# Reading an Interface: A Three-Helix Minibinder on an Excisionase Family Protein

The target is an excisionase family DNA-binding protein from Coriobacteriales, possibly one domain of a longer chain. The binder is an 87-residue minibinder.

Target sequence: MTYQEEIRKEVVHMVPDELNSRALAFAVAAGLPPQMAYTVSQTAKYTGLNKQTLYREHDAGRLAFVMPNGNTKGYRIKVDEVDRWMKEN

Starting binder sequence: SDAQQTKNWNFETLEKLKNAFNVYKNFIEKHGTEALKKKLAKPFSDFEKKHSRILSKVKKAKPKDAAKILLEIKDLAQDLKKILKMS

Co-folded model of the target and the binder:
């Protein structure tokens, strides 16, 4: 690998992966502010899926949820997890 | 607030993109041929002007502007990708 190729790879890596996220683009197009993760309800809104589908995929182990800061009003789904799920299903 | 979190995210993301650009610009200035420096001079200048315009918008942003600003930041990221391909 050339030194120039190494620098180009470093530069690409410095760009936040979320900027390339298809899910983030859908969320913004749906009127949501840009975030790394959205509630299950917000994810349903920007994907066009119902919440039951999202919970079913989670229960099956196919879609990971997170609970940042102990928020009791619901789980969140990272935009890169939605991207991964959409590619595999 | 959600508005402040969105503003902070846009600011931080724009800063990361500028830092990535500066790494590449500095590499080209130090190691690039004179022909490559000349080829990239306008693309570098255009990137810096556009970054400055977007940064000004982020500083003045209202909640309703969040999606538009994100699209401008994504567009600037595409400009960086084009610069990398020109090399």
């Amino acid at each position: 690998m050339t030194y120039q190729e190494e620098i180009r790879k470093e530069v690409v890596h410095m760009v936040p992966d979320e900027l390339n996220s298809r899910a983030l683009a859908f969320a913004v197009a749906a009127g949501l502010p840009p975030q790394m993760a959205y509630t299950v309800s917000q994810t349903a809104k920007y994907t066009g899926l119902n919440k039951q589908t999202l919970y079913r995929e989670h229960d099956a182990g196919r879609l990971a949820f997170v609970m940042p800061n102990g928020n009791t009003k619901g789980y969140r789904i990272k935009v890169d997890e939605v991207d991964r799920w959409m590619k595999e299903n | 607030s959600d508005a402040q979190q969105t503003k902070n995210w846009n600011f931080e993301t724009l800063e990361k993109l500028k830092n990535a650009f500066n790494v590449y610009k500095n590499f080209i200035e130090k190691h690039g041929t004179e022909a490559l420096k000349k080829k990239l001079a306008k693309p570098f200048s255009d990137f810096e002007k556009k970054h400055s315009r977007i940064l000004s918008k982020v500083k003045k942003a209202k909640p309703k502007d969040a999606a538009k600003i994100l699209l401008e930041i994504k567009d600037l990221a595409q400009d960086l990708k084009k610069i990398l391909k020109m090399s």

Every structure and every outcome in this document is computed, not measured in a laboratory.

The target's site is mostly helical. One stretch runs from Tyr3 to Met14, a second from Glu18 to Ala29, and loops add Val15, Pro16 and Pro33 to Gln35. Much of it is greasy: valines, leucines, alanines and prolines, with polar or charged residues such as Arg8, Glu18 and Asn20 among them.

The binder meets this surface with helices 1 and 3. From helix 1, Trp9 rests on the target's Leu19, Leu24 and Pro34, Val23 on Val11 and Met14, and Phe27 on Tyr3, Gln4 and Ile7. From helix 3, Leu70 covers Leu24 and Val28, Leu80 touches Val11, and Leu84 touches Arg8 and Val11. Lys74 and Lys81 add hydrogen bonds, to the backbone of Leu19 and to Asn20.

Each mutant below is built on the parent sequence, meaning the best design so far.

## 1. Lys81→Arg

Does Lys81→Arg, on helix 3, make the binder stick better to the target? No, predicted binding stays roughly where it was, and the parent sequence is kept.

In the parent, Lys81 hydrogen-bonds to the target's Asn20, and Arg81 does the same. Both side chains are long and positively charged, which probably explains why the swap matters so little.

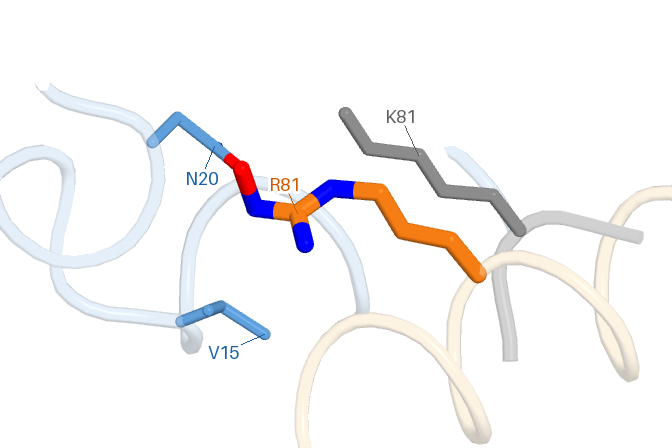
Close-up of Lys81→Arg, with the old side chain in gray, the new one in orange and the target's Val15 and Asn20 in blue. In every panel, a dashed line is a polar contact in that particular model; only those that persist from model to model count as bonds in the text.

## 2. Ala66→Val

Does Ala66→Val, also on helix 3, make this a better binder? No, it is predicted to be no different, so the parent sequence stands.

Neither Ala66 nor Val66 has a steady contact with the target. The change adds a little greasy bulk where the target is out of reach, so a flat result is unsurprising.

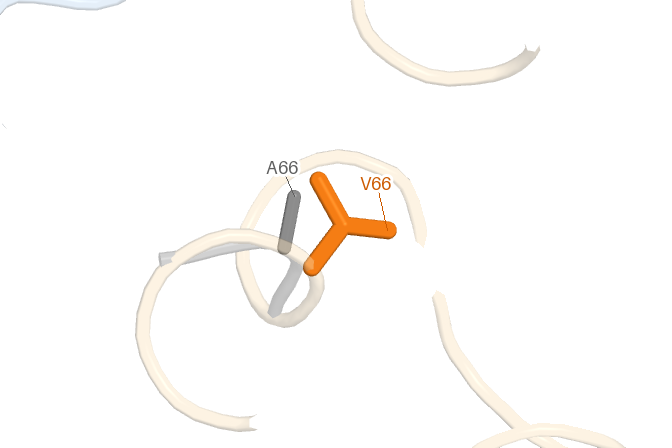
Close-up of Ala66→Val, with the old binder laid onto the new pose; no target residue is close enough to be drawn.

## 3. Leu70→Val and Leu80→Lys

Is binding lost with Leu70→Val plus Leu80→Lys? Yes, predicted binding declines sharply, and the parent sequence is kept.

Leu70 covers the target's Leu24 and Val28, while Leu80 sits against Val11. The mutant has no reliable predicted arrangement, so its new contacts cannot be read. A charged lysine facing Val11 is a plausible problem, but the shorter Val70 may share the blame; the pair is not separated.

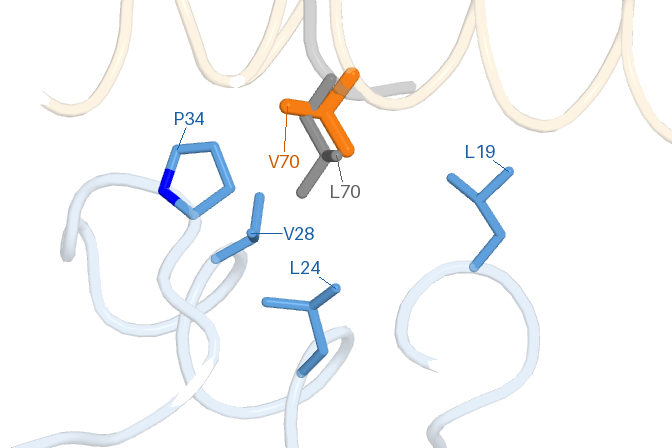
Close-up of Leu70→Val, with the target's Leu19, Leu24, Val28 and Pro34.

## 4. Leu70→Tyr, Lys74→Arg and Leu80→Tyr

Is it correct to say that the mutant with Leu70→Tyr, Lys74→Arg and Leu80→Tyr outperforms the parent sequence? Incorrect; it is predicted to do far worse, and the parent remains.

The two leucines are the same ones that touch Leu24, Val28 and Val11 of the target. Lys74 lies against Leu19 and hydrogen-bonds to its backbone. Again the predicted complex is too uncertain to show what replaces these contacts. Tyrosine is larger and more polar than leucine, which may suit these spots poorly, though no single change can be singled out.

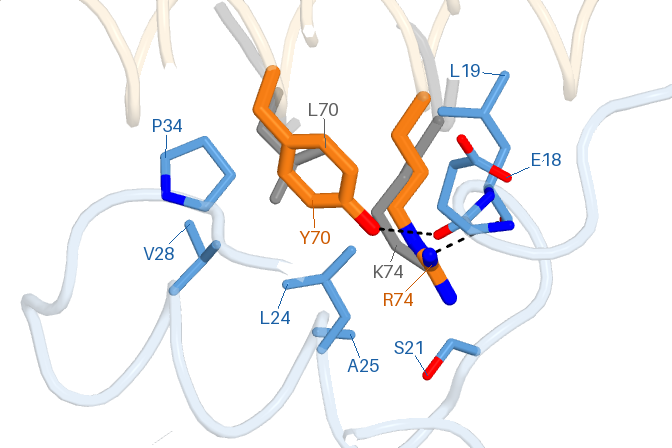
Close-up of Leu70→Tyr and Lys74→Arg, with target residues including Leu19, Leu24, Val28 and Pro34.

## 5. Tyr24→Glu and Leu84→Asp

If Tyr24→Glu and Leu84→Asp went into the binder, would the complex be more or less stable? Much less stable, according to the prediction; the parent sequence is retained.

Tyr24 on helix 1 and Leu84 on helix 3 both touch the target's Arg8 and Val11. The mutant puts two acids there and loses any dependable predicted pose. Arg8 could in principle attract an acid, but the likelier reading is that negative charge is a poor trade for greasy contact with Val11.

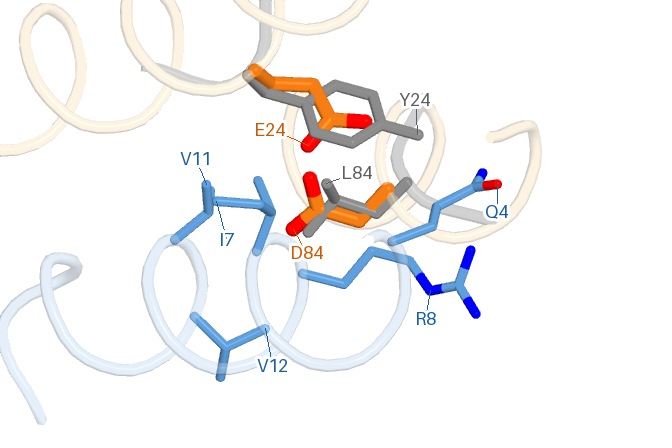
Close-up of Tyr24→Glu and Leu84→Asp, with the mutant laid onto the earlier design's pose and the target's Gln4, Ile7, Arg8, Val11 and Val12.

## 6. Leu84→Val

Does Leu84→Val make the binder stick better to the target? Yes, it improves predicted binding, and this mutant becomes the parent sequence.

Val84 keeps the contacts Leu84 had, with the target's Arg8 and Val11. Nearby, the binder's Lys81 now also rests on Val15. A smaller greasy side chain may simply fit better here, but the contacts alone do not fully account for the gain.

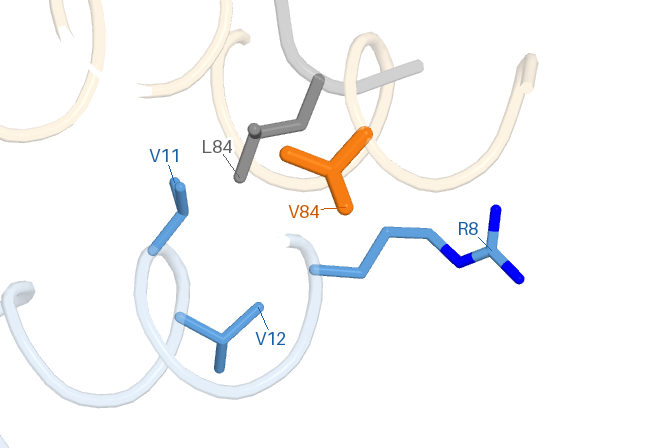
Close-up of Leu84→Val, with the target's Arg8, Val11 and Val12.

## 7. Val23→Lys, Lys74→Asn and Lys85→Ala

Does the combination of Val23→Lys, Lys74→Asn and Lys85→Ala make this a better binder? No, a far worse one by prediction, and the parent sequence carries on.

Val23 touches the target's Val11 and Met14. Lys23 gives up Met14 but gains a salt bridge with Glu10. Asn74 keeps both the contact with Leu19 and the hydrogen bond to its backbone, and residue 85 has no steady contact either way. Elsewhere, the binder's Ile73 loses Leu19 and Val84 loses Val11. Those losses fit the decline, but which change causes them is unresolved.

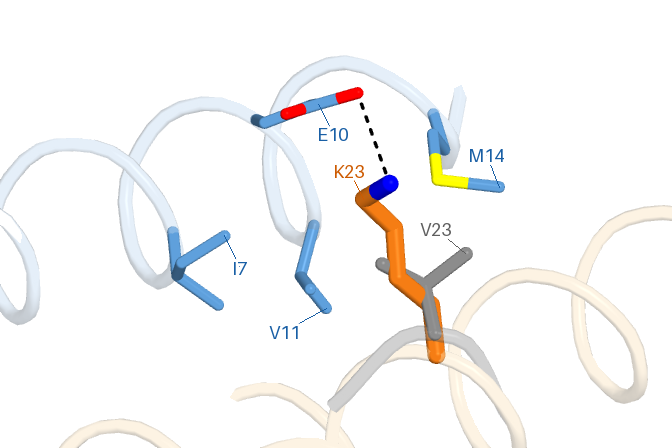
Close-up of Val23→Lys, with the target's Ile7, Glu10, Val11 and Met14.

## 8. Lys16→Val and Val84→Asp

Is binding lost with Lys16→Val plus Val84→Asp? Yes, predicted binding falls a long way, and the parent sequence is kept.

Lys16 on helix 1 lies along the target's Pro16, and Val84 touches Arg8 and Val11. No trustworthy pose emerges for the mutant. Asp84 again sets a negative charge beside Val11, a likely handicap, but the part played by Val16 stays unknown.

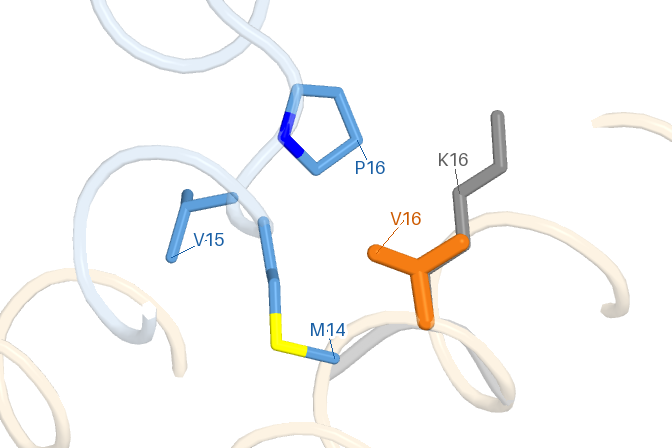
Close-up of Lys16→Val, with the mutant laid onto the earlier design's pose and the target's Met14, Val15 and Pro16.

## 9. Tyr24→Phe and Ile73→Leu

Is it correct to say that the mutant with Tyr24→Phe and Ile73→Leu outperforms the parent sequence? Correct; it is predicted to bind better, and it becomes the new parent.

Phe24 holds the same contact with the target's Val11 that Tyr24 had. Leu73 only grazes Leu19, where Ile73 had a firmer contact. At the end of the chain, the binder's Ser87 gains a hydrogen bond to Arg8. Phenylalanine keeps the aromatic ring without the polar hydroxyl, which may suit this greasy spot, but the two changes are not tested apart.

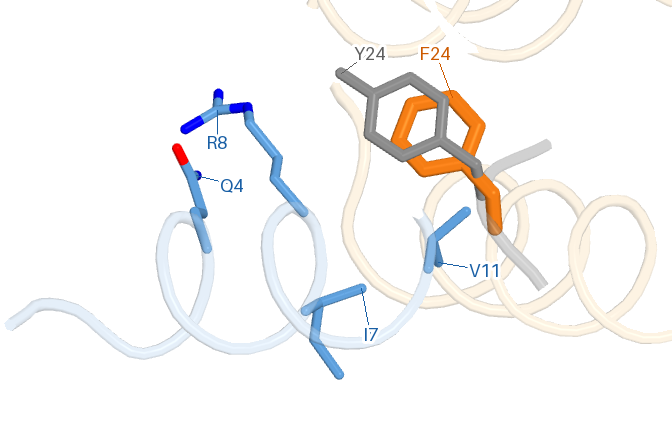
Close-up of Tyr24→Phe, with the target's Gln4, Ile7, Arg8 and Val11.

## 10. Thr13→Lys, Lys74→Asn and Lys82→Ala

If Thr13→Lys, Lys74→Asn and Lys82→Ala went into the binder, would the complex be more or less stable? Less stable, the prediction says, so the parent sequence stays.

Thr13 touches only the target's Leu19. Lys13 reaches Pro16 and Glu18 as well, forming a salt bridge with Glu18. Asn74 keeps Leu19 and adds a hydrogen bond to its backbone; residue 82 has no steady contact before or after. The binder's Gln5 loses its hydrogen bond to Gln35. With more contacts gained than lost, the interface does not explain the decline.

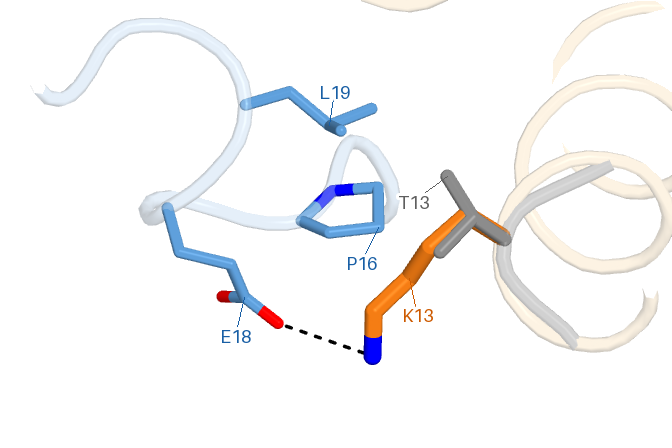
Close-up of Thr13→Lys, with the target's Pro16, Glu18 and Leu19.

## 11. Gln5→Leu, Phe24→Gln and Lys74→Ile

Do Gln5→Leu, Phe24→Gln and Lys74→Ile together make the binder stick better to the target? No, they make predicted binding far worse, and the parent sequence is unchanged.

Gln5 touches the target's Pro33 and hydrogen-bonds to Gln35; Leu5 has no steady contact. Phe24 sits on Val11, whereas Gln24 merely brushes Ile7, Arg8 and Val11. Ile74 keeps Leu19. The binder's Trp9 also loses Leu24 and Pro34. Swapping an aromatic ring for a polar side chain at 24 probably hurts, but it is one of three changes.

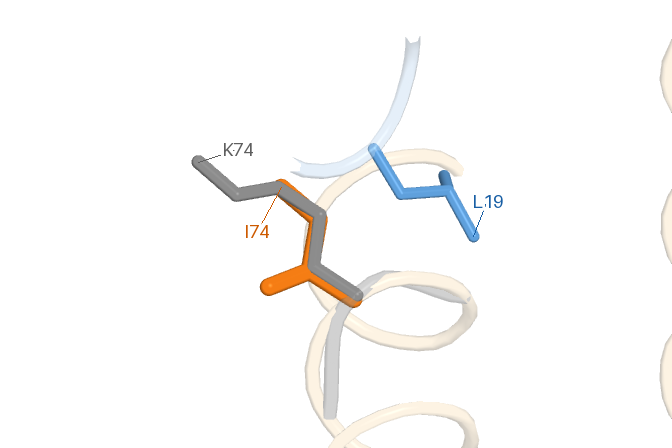
Close-up of Lys74→Ile, with the old binder laid onto the new pose and the target's Leu19.

## 12. Asp2→Met and Thr13→Trp

Does Asp2→Met with Thr13→Trp make this a better binder? No, a much worse one by prediction, and the parent sequence holds.

Asp2 touches the target's Pro33; Met2 has no steady contact. Trp13 spreads over Pro16, Glu18, Leu19, Leu24, Pro34, Gln35 and Met36, far more than Thr13 covers. Meanwhile the binder's Gln5 loses Pro33 and Gln35, and Thr6 loses Pro34. The bulky tryptophan may displace this end of helix 1, so extra contact at one position need not help the whole.

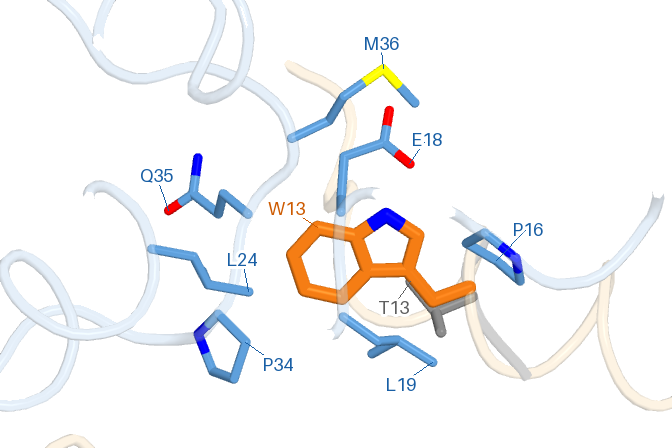
Close-up of Thr13→Trp, with the old binder laid onto the new pose and target residues including Glu18, Leu19, Pro34 and Met36.

## 13. Lys16→Arg and Leu70→Met

Is binding lost with Lys16→Arg plus Leu70→Met? Yes, predicted binding drops heavily, and the parent sequence is kept.

Arg16 keeps the target's Pro16 and gains a salt bridge with Glu18. Met70 keeps Leu24 and Val28, trading Ala25 for Pro34. Gln5 on the binder loses its hydrogen bond to Gln35. These modest shifts do not explain so large a fall, and neither change is isolated.

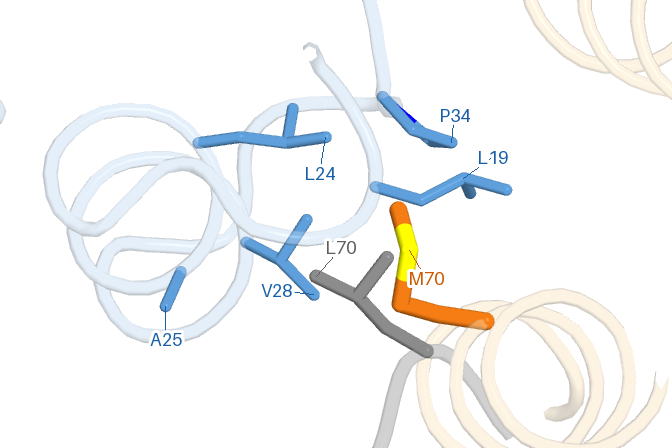
Close-up of Leu70→Met, with the target's Leu19, Leu24, Ala25, Val28 and Pro34.

## 14. Glu29→Asp and Ala77→Ser

Is it correct to say that the mutant with Glu29→Asp and Ala77→Ser outperforms the parent sequence? Incorrect; its predicted performance is on par, and the parent remains.

Residue 29 has no steady contact with the target in either form. Ala77 lightly touches Val15 and Leu19, and Ser77 does likewise while also brushing Asn20. Both swaps are small and sit at the margins of the interface, consistent with little effect.

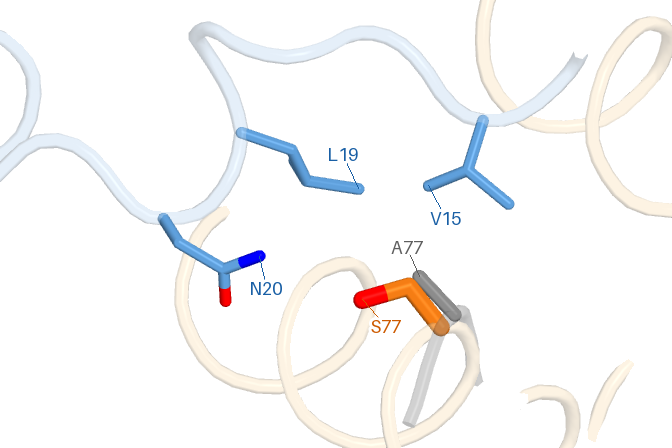
Close-up of Ala77→Ser, with the target's Val15, Leu19 and Asn20.

## 15. Asn10→Phe and Val23→Lys

If Asn10→Phe and Val23→Lys went into the binder, would the complex be more or less stable? About equally stable, by prediction, so the parent sequence stays.

Asn10 has no steady contact, and Phe10 only skims the target's Pro34. Lys23 exchanges Met14 for Glu10, with a salt bridge, and keeps Val11. The binder also loses Gln5's hydrogen bond to Gln35 and Leu17's contact with Leu19. The new charge pairing may offset what is lost.

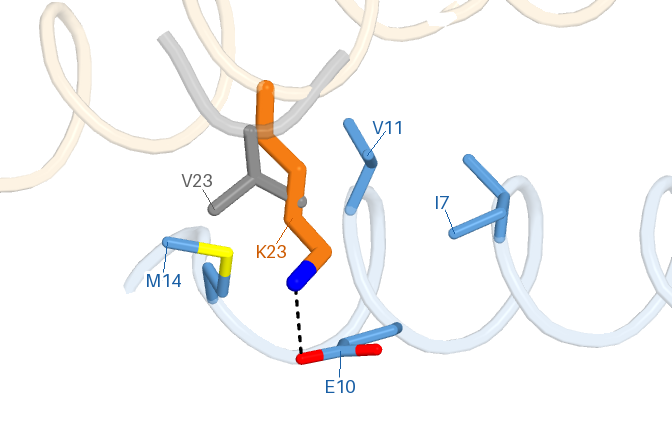
Close-up of Val23→Lys, with the target's Ile7, Glu10, Val11 and Met14.

## 16. Thr13→Lys, Lys50→Ile and Ala77→Ser

Do Thr13→Lys, Lys50→Ile and Ala77→Ser make the binder stick better to the target? Yes, predicted binding improves, and this mutant replaces the parent sequence.

Lys13 extends from the target's Leu19 to Pro16 and Glu18, pairing its positive charge with Glu18's negative one. Leu73 regains a firm contact with Leu19, and Leu17 swaps Leu19 for Pro16. Ser77 still makes only light contact, and residue 50, on helix 2, has none. The salt bridge plausibly helps, but it also appears in the weaker mutant of trial 10, so the credit remains shared.

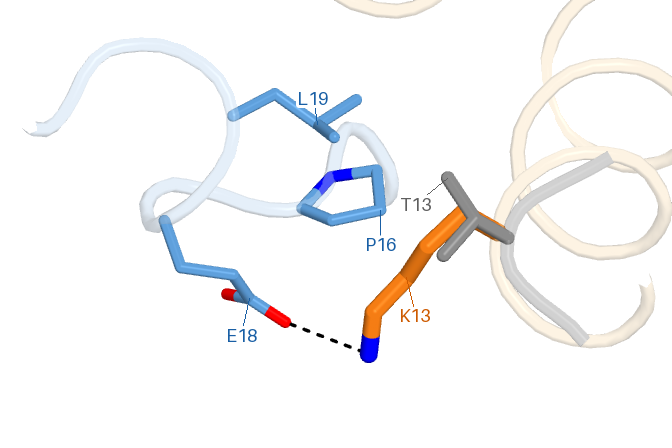
Close-up of Thr13→Lys, with the target's Pro16, Glu18 and Leu19.

## The best design

The last mutant is the best overall, predicted to bind far better than the starting design. It carries Thr13→Lys, Tyr24→Phe, Lys50→Ile, Ile73→Leu, Ala77→Ser and Leu84→Val.

Final binder sequence: SDAQQTKNWNFEKLEKLKNAFNVFKNFIEKHGTEALKKKLAKPFSDFEKIHSRILSKVKKAKPKDAAKILLELKDLSQDLKKIVKMS

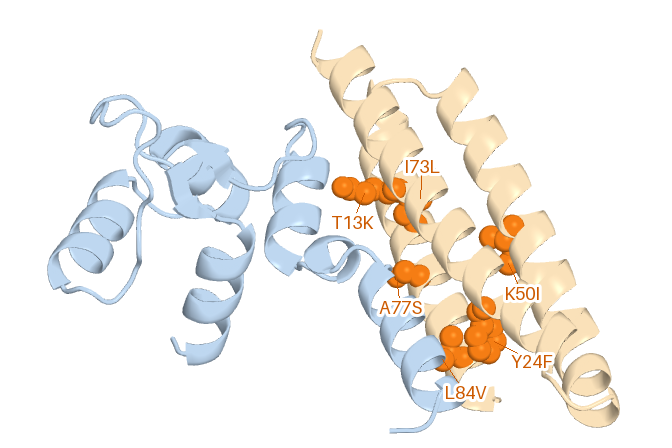
The whole final complex, with the target in pale blue, the binder in pale orange and the side chains that differ from the start as orange spheres.

## What this target wants from a binder

The predictions favor a greasy core on two helices. On helix 1, Trp9 covers the target's Leu19, Leu24 and Pro34, and Phe27 covers Tyr3, Gln4 and Ile7; neither is varied here. On helix 3, keep leucine at 70 and 80. Valine, tyrosine and methionine at 70, and lysine and tyrosine at 80, all appear in much weaker mutants, though always alongside other changes.

Near the target's Val11, the predictions favor valine at 84, the clearest lesson because that change is tested alone. Aspartate there accompanies a large loss twice. At 24, an aromatic side chain looks best: phenylalanine is in an improved mutant, glutamate and glutamine in poor ones.

Charge appears useful at the edges. Lysine at 13 can pair with Glu18, while tryptophan there comes with a heavy loss. Position 81 accepts lysine or arginine beside Asn20. Position 23 tolerates lysine in one combination but not in another, so its neighbors matter. Lysine is the cautious choice at 16 and 74, since every mutant altering either is predicted to be weaker, though never from that change alone.

Above all, avoid acids facing Val11, and do not judge a change by its new contacts alone: several mutants gain a salt bridge or a wider footprint and are still predicted to bind less well.